Designing a minibinder against a probable nicotinate-nucleotide adenylyltransferase

The target was a probable nicotinate-nucleotide adenylyltransferase from the Patescibacteria group.

Target sequence: MNILLFGGAFDPPHLGHQLVIEPAFELLPEIDELWLLPCYRHTFDKSLTPAPHRLAMCRLLIQHLSSTINHRLRLCPIEIEHQTGGSTYQTWQLLHQESLDITFSFLIGSDQLASFPKWGYYQLLLKAMPFYVYPRADYPMTPLLPGMTALSSPTQIITNISSSLIKTRLRQKLSVTTLLLKTINRYIQLHDLYSDSHF

Starting binder sequence: RERAIELFRRFVEAEGEDFDELAEVFERFLDGLSPREERRLERRLEFVLDDPERVERYWERFRANGGDDDELLLILFEILYLPPGQ

Folding the sequences together gives this model.
């Protein structure tokens, strides 16, 4: 069984995430499932939305996409449940111990390439599983280390949509309606998320 | 499983909603949960059912916002993940 891991803060999940998921299945016909892997702690920054909200929003995204990709999209809360320190290698070790007949691979954006050597145990991580790289606007598809493969297509939609862009637009009282699912927009407003990220 | 369905039936019927109309959405919601998450949902539904005013507020919100599958899913994922009283 072949599982593609898609890590991120998902704070919030957005159209940029959606536009990567379906092409991943198209470009990698060998994967059986894609697992969203929300981080426990992404940075030193204490502005990360609490995990319960991020898990709920990830579930809303999965629910929306589930029928279109034949129920092959899953939530993997392992980093949050184990309160891991953000080392993807540690996450792989936990998954590997529990999954004797599962082969994992990992999906990253091109915005991660320059900083990938700063990932804990990154050389062991590249030996442990394949990495697939999707393009992000303004971030070149280089450097590709051994064990990384570019996911590109002539029909691929490339965006600069990010959680930071979403938060900036909300802070400036600009619309994010077309950048988020209706249910995620509703969730954000219902729980007053991102409202005290100041001016 | 059966316990989660029984608890959901009680949640629906506490405010006179029609369980048969909502059962399919709830079953699809359950299909996406791990066994650990399903047990958490059971505990959370038991807690919510002990607070009739909270049950009423959820169903008032559901009806005020169109009474559709999306509003039910929002409510269910809030019950599953959000701590009570915050």
């Amino acid at each position: 069984m072949n599982i593609l891991l898609f890590g991120g803060a998902f704070d919030p999940p957005h159209l940029g995430h959606q536009l990567v998921i379906e092409p991943a299945f198209e470009l990698l016909p060998e994967i059986d499932e894609l697992w969203l892997l929300p981080c426990y702690r992404h940075t030193f920054d204490k502005s990360l939305t609490p995990a319960p909200h991020r898990l709920a929003m990830c579930r809303l995204l999965i629910q929306h996409l589930s029928s279109t990709i034949n129920h092959r999209l899953r939530l993997c809360p392992i980093e949050i449940e184990h309160q891991t320190g953000g080392s993807t290698y540690q996450t792989w070790q936990l998954l590997h111990q529990e999954s004797l007949d599962i082969t994992f691979s990992f999906l990253i954006g091109s915005d991660q390439l320059a900083s990938f050597p700063k990932w804990g145990y990154y050389q062991l991580l590249l030996k442990a599983m394949p990495f697939y790289v999707y393009p992000r606007a303004d971030y070149p598809m280089t450097p590709l280390l051994p064990g990384m493969t570019a996911l590109s297509s002539p029909t691929q939609i490339i965006t600069n949509i990010s959680s930071s862009l979403i938060k900036t637009r909300l802070r400036q009282k600009l619309s994010v309606t077309t950048l988020l699912l209706k249910t995620i927009n509703r969730y954000i407003q219902l729980h007053d998320l991102y409202s005290d990220s100041h001016f | 499983r059966e316990r989660a369905i029984e608890l959901f039936r009680r949640f629906v019927e506490a405010e006179g909603e029609d369980f048969d109309e909502l059962a399919e959405v709830f079953e699809r919601f359950l299909d996406g949960l791990s066994p650990r998450e399903e047990r958490r949902l059971e505990r959370r539904l038991e807690f919510v059912l002990d607070d009739p005013e909270r049950v009423e507020r959820y169903w008032e919100r559901f009806r005020a916002n169109g009474g559709d599958d999306d509003e039910l899913l929002l409510i269910l994922f809030e019950i599953l993940y959000l701590p009570p009283g915050q």

All structures here, and the effects of all sequence changes, were predicted by computation rather than measured.

The first mutant changed E to L at position 37, in the binder's third helix, and underperformed the starting design in silico. The glutamate had formed a salt bridge with the target's R59, whereas leucine only grazed that arginine. Giving up a charge pair for so little packing probably explained the loss, and the starting design remained the baseline.

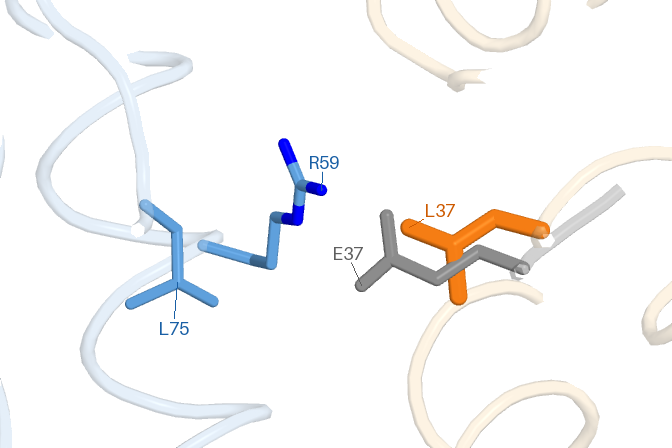
E to L at position 37 beside target R59 and L75, with the old side chain gray, the new one orange and target residues blue. Dashes in these pictures mark polar contacts in a single prediction; the description keeps to bonds found in a majority of the models.

Substituting L to E at position 80, in the binder's fifth helix, was predicted to weaken binding sharply. Neither side chain made a consistent contact with the target, so the contacts did not explain the drop.

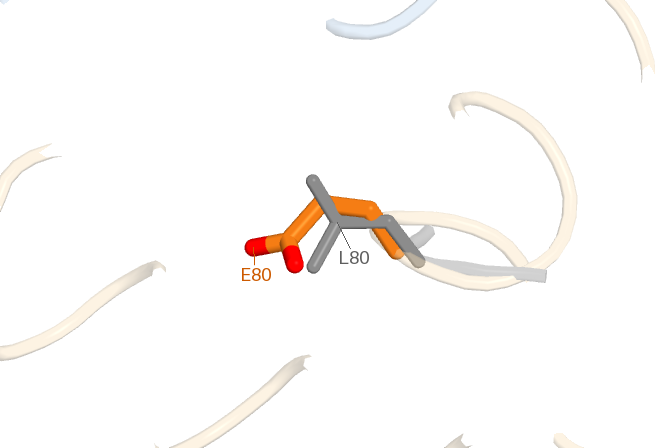
L to E at position 80, with no target residue near enough to draw.

In the same helix, E to Y at position 78 was strongly disfavored by the calculation. The glutamate had rested against the target's H191 and hydrogen-bonded to it. With tyrosine, the binder could not be placed reliably on the target, so there were no new contacts to interpret. Losing the histidine interaction may have contributed.

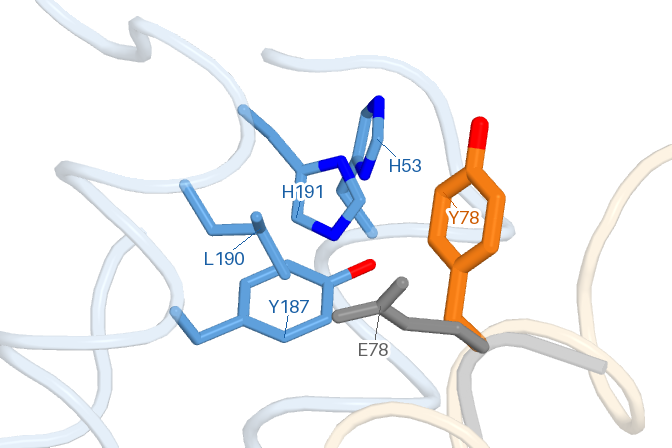
E to Y at position 78, with target H53, Y187, L190 and H191.

The next mutant, E to Q at position 78, was predicted to be very damaging. Again, no trustworthy arrangement of the complex emerged. Glutamine has nearly the shape of glutamate but lacks its charge, which suggested that the carboxylate itself mattered beside the target's H191.

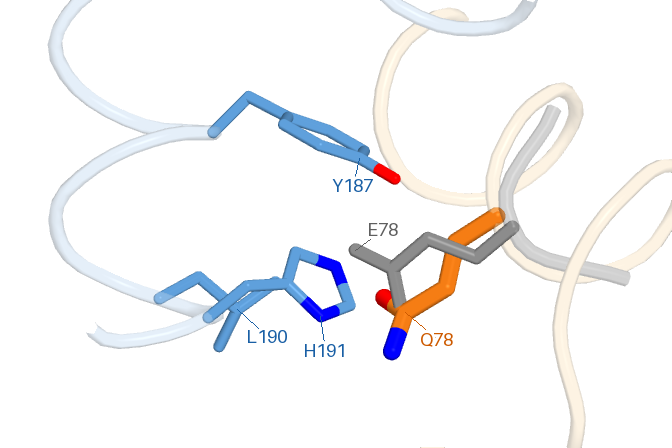
E to Q at position 78, with target Y187, L190 and H191.

Changing L to I at position 74, also in the fifth helix, was expected to enhance affinity, and this mutant became the baseline. Both side chains packed against the target's L60, R186 and Y187, so no new partner accounted for the gain. Isoleucine branches closer to the backbone, and that shape may have fitted the nonpolar parts of these residues more snugly.

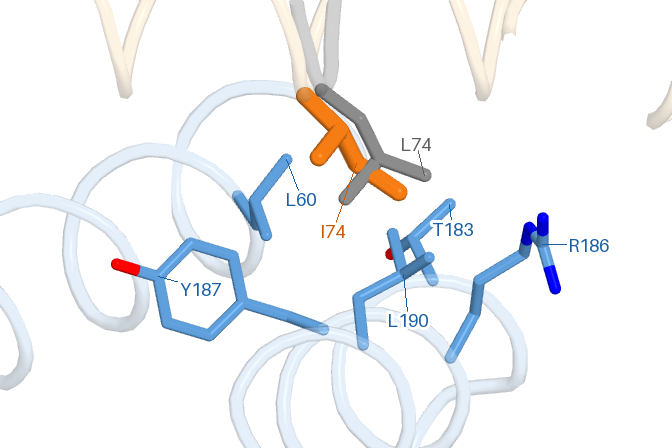
L to I at position 74 among target L60, T183, R186, Y187 and L190.

On the baseline carrying I74, L to E at position 80 was predicted to be tolerated, with no real change, and was not kept. As before, neither residue engaged the target steadily. The contacts left unexplained why this substitution had cost so much more in the starting design.

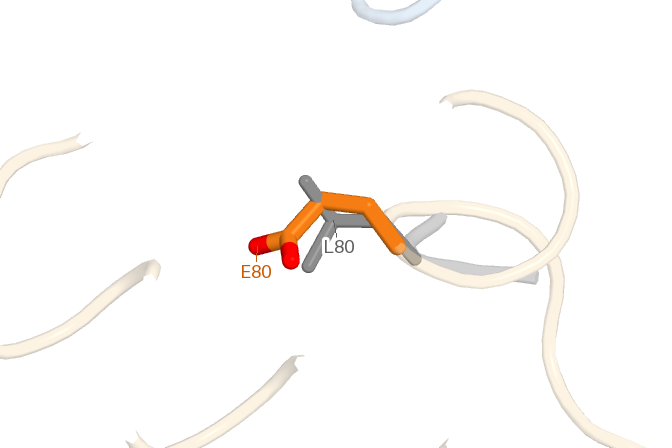
L to E at position 80, with no target residue in drawing range.

A mutant with N to S at position 65, in the binder's fourth helix, outperformed the baseline in silico. Asparagine had only brushed the target's R186, and serine had no lasting target contact. Meanwhile, the binder's R61 now lay close to R186, an encounter between like charges that offered no obvious reason for the gain. S65 joined I74 in the baseline.

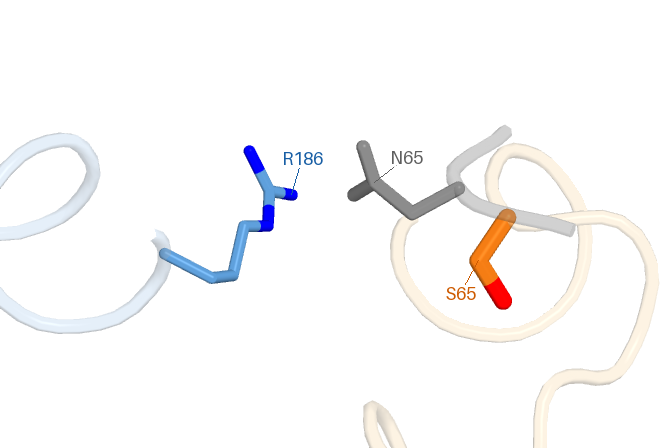
N to S at position 65, shown with target R186.

Substituting Y to I at position 81, in the fifth helix, was expected to reduce affinity greatly. Isoleucine still lay against the same target residues as tyrosine: P52, L55, A56 and R59. Elsewhere, the binder's F77 gained contact with target Q63, while its E78 stopped packing against target H191. A short, branched side chain probably could not cover this patch as a broad aromatic ring did, and it had no hydroxyl for hydrogen bonding.

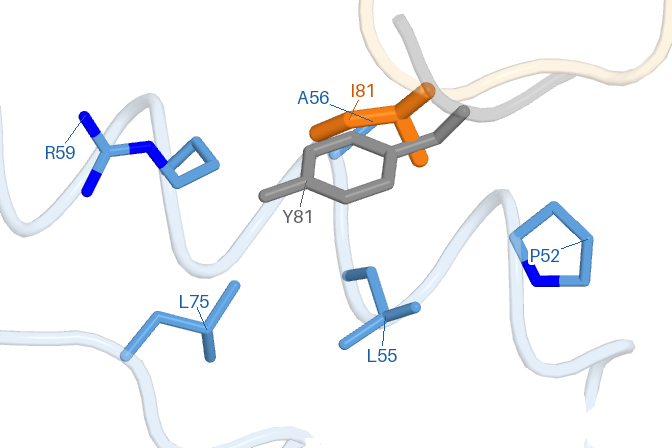
Y to I at position 81, with target P52, L55, A56, R59 and L75.

With both I74 and S65 in the binder, L to E at position 80 was neither favored nor disfavored by the calculation. The position still had no regular partner on the target with either side chain, and the baseline kept its leucine.

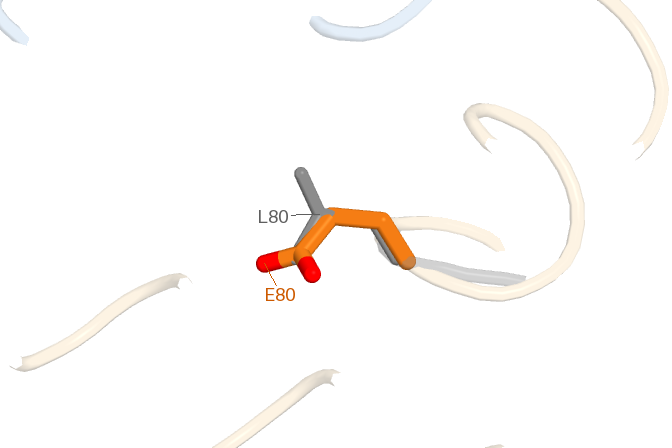
L to E at position 80, too far from the target for any of its residues to appear.

The substitution F to D at position 77, in the fifth helix, was predicted to weaken binding severely. Phenylalanine had leaned on the target's R59 and L60, while aspartate sat against A56 and R59 without forming a salt bridge. Added packing of binder R36 on target E81, and of binder I74 on target Y187, did not compensate. The likely problem was the cost of stripping water from a charged group on a largely nonpolar patch.

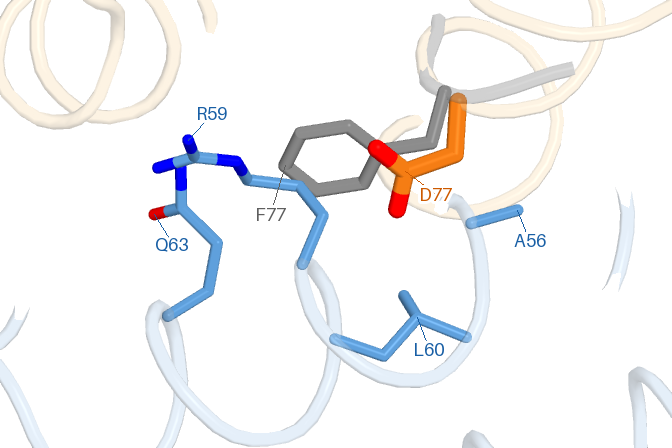
F to D at position 77, with target A56, R59, L60 and Q63.

In the loop after the fifth helix, L to M at position 82 underperformed in silico. Leucine had touched both P52 and H53 of the target, but methionine kept only H53. The more flexible chain may have given up some packing without gaining anything in return.

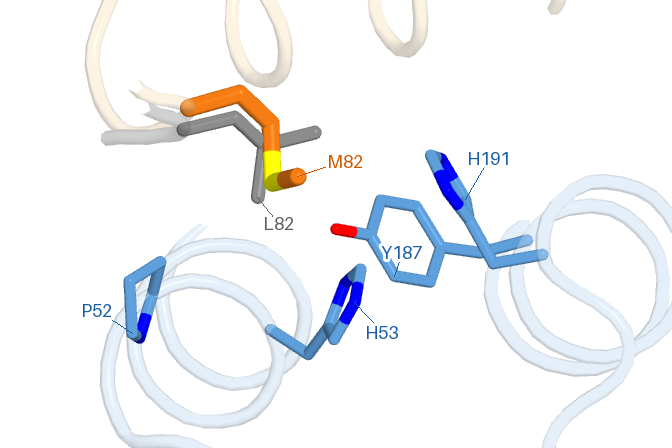
L to M at position 82 near target P52, H53, Y187 and H191.

Changing I to V at position 74 was expected to reduce affinity. In this baseline, isoleucine contacted the target's L60, T183 and R186. Valine held the first two but lost R186, while the binder's F77 picked up target Q63. Valine shares isoleucine's branching but is a carbon shorter, so reach appeared to matter here along with shape.

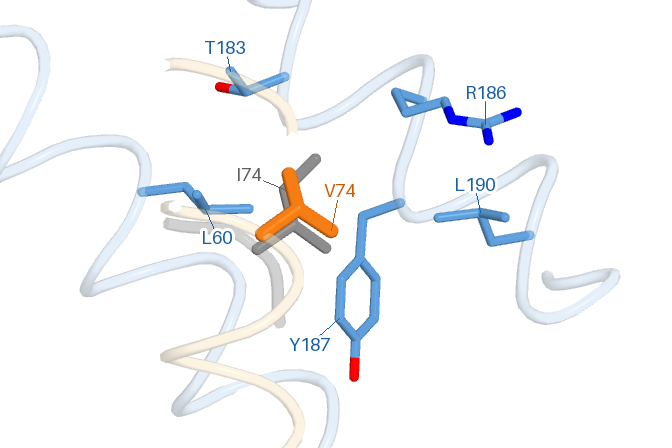
I to V at position 74 among target L60, T183, R186, Y187 and L190.

The mutant with E to G at position 78 was disfavored by the calculation. Removing the side chain erased the hydrogen bond and packing with the target's H191. The binder's D68 gained a salt bridge to target R186, its R61 moved away from that arginine, and its I74 lost target T183. The missing histidine contact was a plausible cause, though it did not explain why glycine cost less than tyrosine or glutamine had in the starting design.

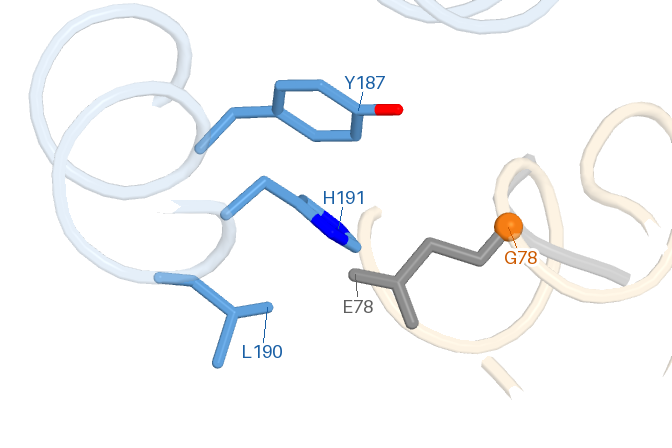
E to G at position 78, with target Y187, L190 and H191.

Substituting L to E at position 82 was predicted to leave binding about the same, and was not carried forward. Glutamate only skimmed the target's P52, giving up leucine's packing on P52 and H53. However, the binder's P83 now met target H53 and H191, and its P84 met target P50. These neighboring prolines may have made up the difference.

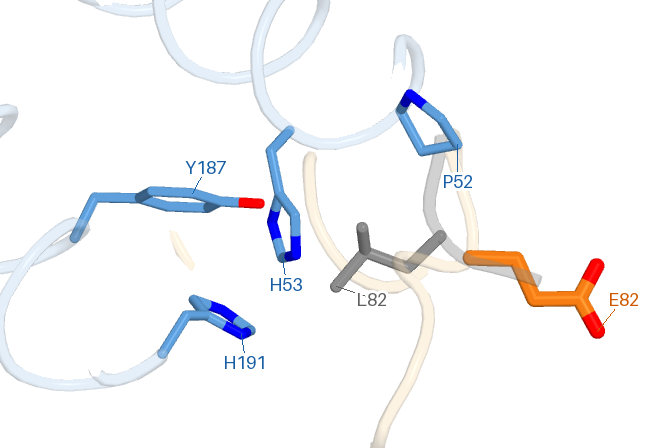
L to E at position 82 near target P52, H53, Y187 and H191.

In the fourth helix, R to H at position 61 underperformed the baseline by a wide margin in silico. Arginine had packed against the target's L190 despite lying near the positively charged R186, and histidine hardly reached either. The binder's I74 also traded target T183 for L190. The long arginine side chain seemed to be worth more as packing than it cost in repulsion.

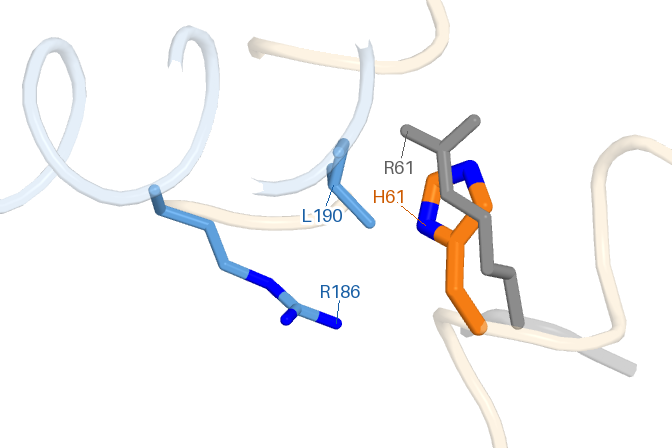
R to H at position 61, with target R186 and L190.

The substitution E to D at position 71, in the fifth helix, was predicted to be highly damaging. Both acids formed a salt bridge with the target's R186, and the binder's R61 was no longer close to that arginine, so the contacts gave no clear explanation. Possibly the shorter aspartate could hold the bridge only in a less suitable geometry.

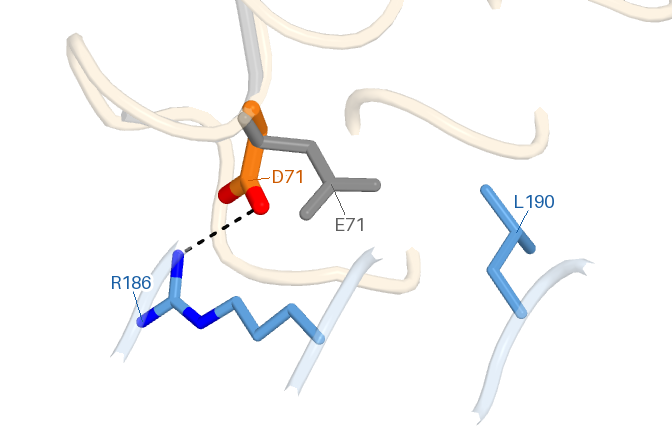
E to D at position 71, with target R186 and L190.

At the same site, E to M at position 71 was predicted to weaken binding. Methionine replaced the salt bridge with packing against the target's R186 and L190. The binder's D68 paired with R186 instead, its R61 drew away from R186, and its I74 lost target T183. The new packing and substitute charge pair may have been why methionine cost less than aspartate.

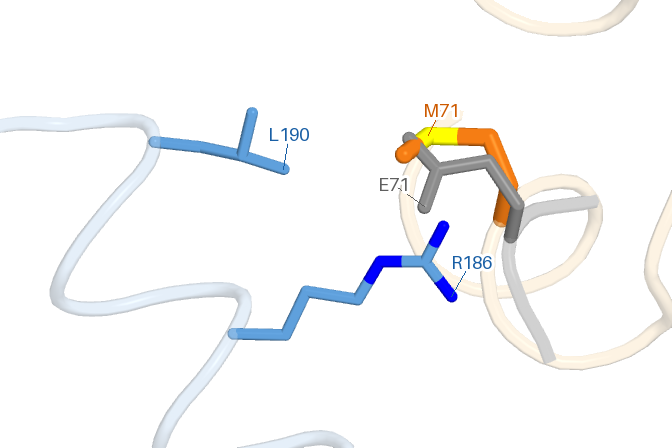
E to M at position 71, with target R186 and L190.

Changing F to A at position 77 was predicted to strengthen binding, and the mutant became the baseline. The ring had contacted the target's R59 and L60, whereas alanine sat against A56 and L60. The binder's F29 now packed against target R59 and Q63, and its L33 against R59, although binder L73 lost target Q63 and binder Y81 lost target P52. A small nonpolar residue probably let the second helix and adjoining loop settle onto the target, without the charge that aspartate had brought.

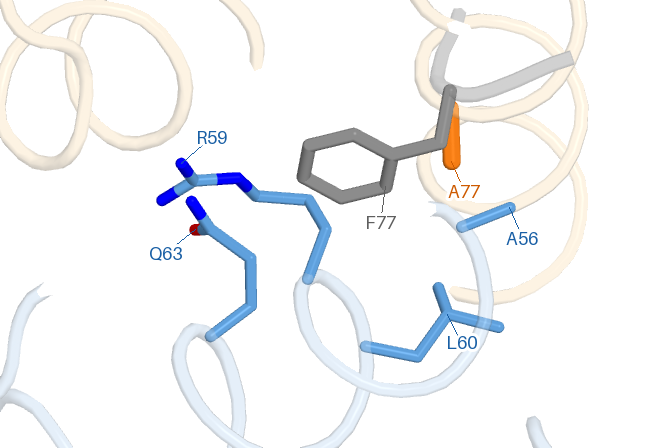
F to A at position 77, with target A56, R59, L60 and Q63.

The best design overall combined L to I at position 74, N to S at position 65 and F to A at position 77. It far outperformed the starting design in silico, and its interface was predicted with confidence.

Final binder sequence: RERAIELFRRFVEAEGEDFDELAEVFERFLDGLSPREERRLERRLEFVLDDPERVERYWERFRASGGDDDELLIILAEILYLPPGQ

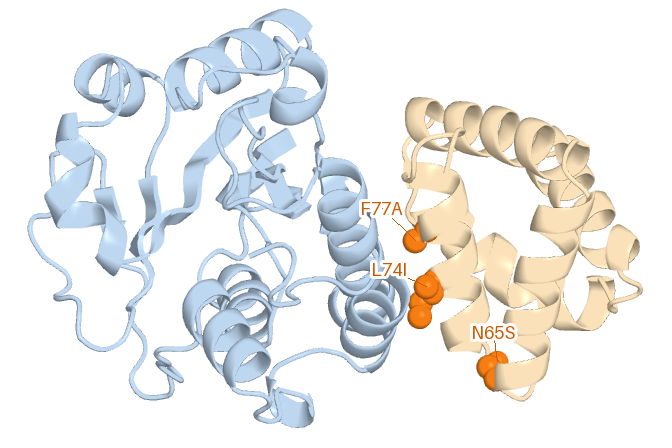
The whole final complex, with the target pale blue, the binder pale orange and the side chains that differ from the start as orange spheres.

The predictions favored a binder whose fifth helix carried much of the interface with closely fitted side chains. They preferred isoleucine at 74 against target L60, T183 and R186, a small nonpolar alanine at 77 against target A56 and L60, and tyrosine at 81 across target L55, A56, R59 and L75, with a hydrogen bond to R59.

Around that core, the calculation favored binder glutamates at 37 for target R59, at 71 for target R186 and at 78 for target H191, plus a long arginine at 61 reaching target L190. Serine was preferred at 65 without any steady contact. The final model also paired binder R36 with target E81 and binder D68 with target K182, though neither position was varied.

The changes to avoid, by these predictions, were aspartate at 77, isoleucine in place of the ring at 81, shorter side chains at 61, 71 or 74, and loss of the interface glutamates. Position 82 accepted glutamate but not methionine, and position 80 accepted glutamate only in baselines carrying I74. Chemical similarity was a poor guide to safety, since swapping glutamate for aspartate at 71 or glutamine at 78 brought large predicted losses.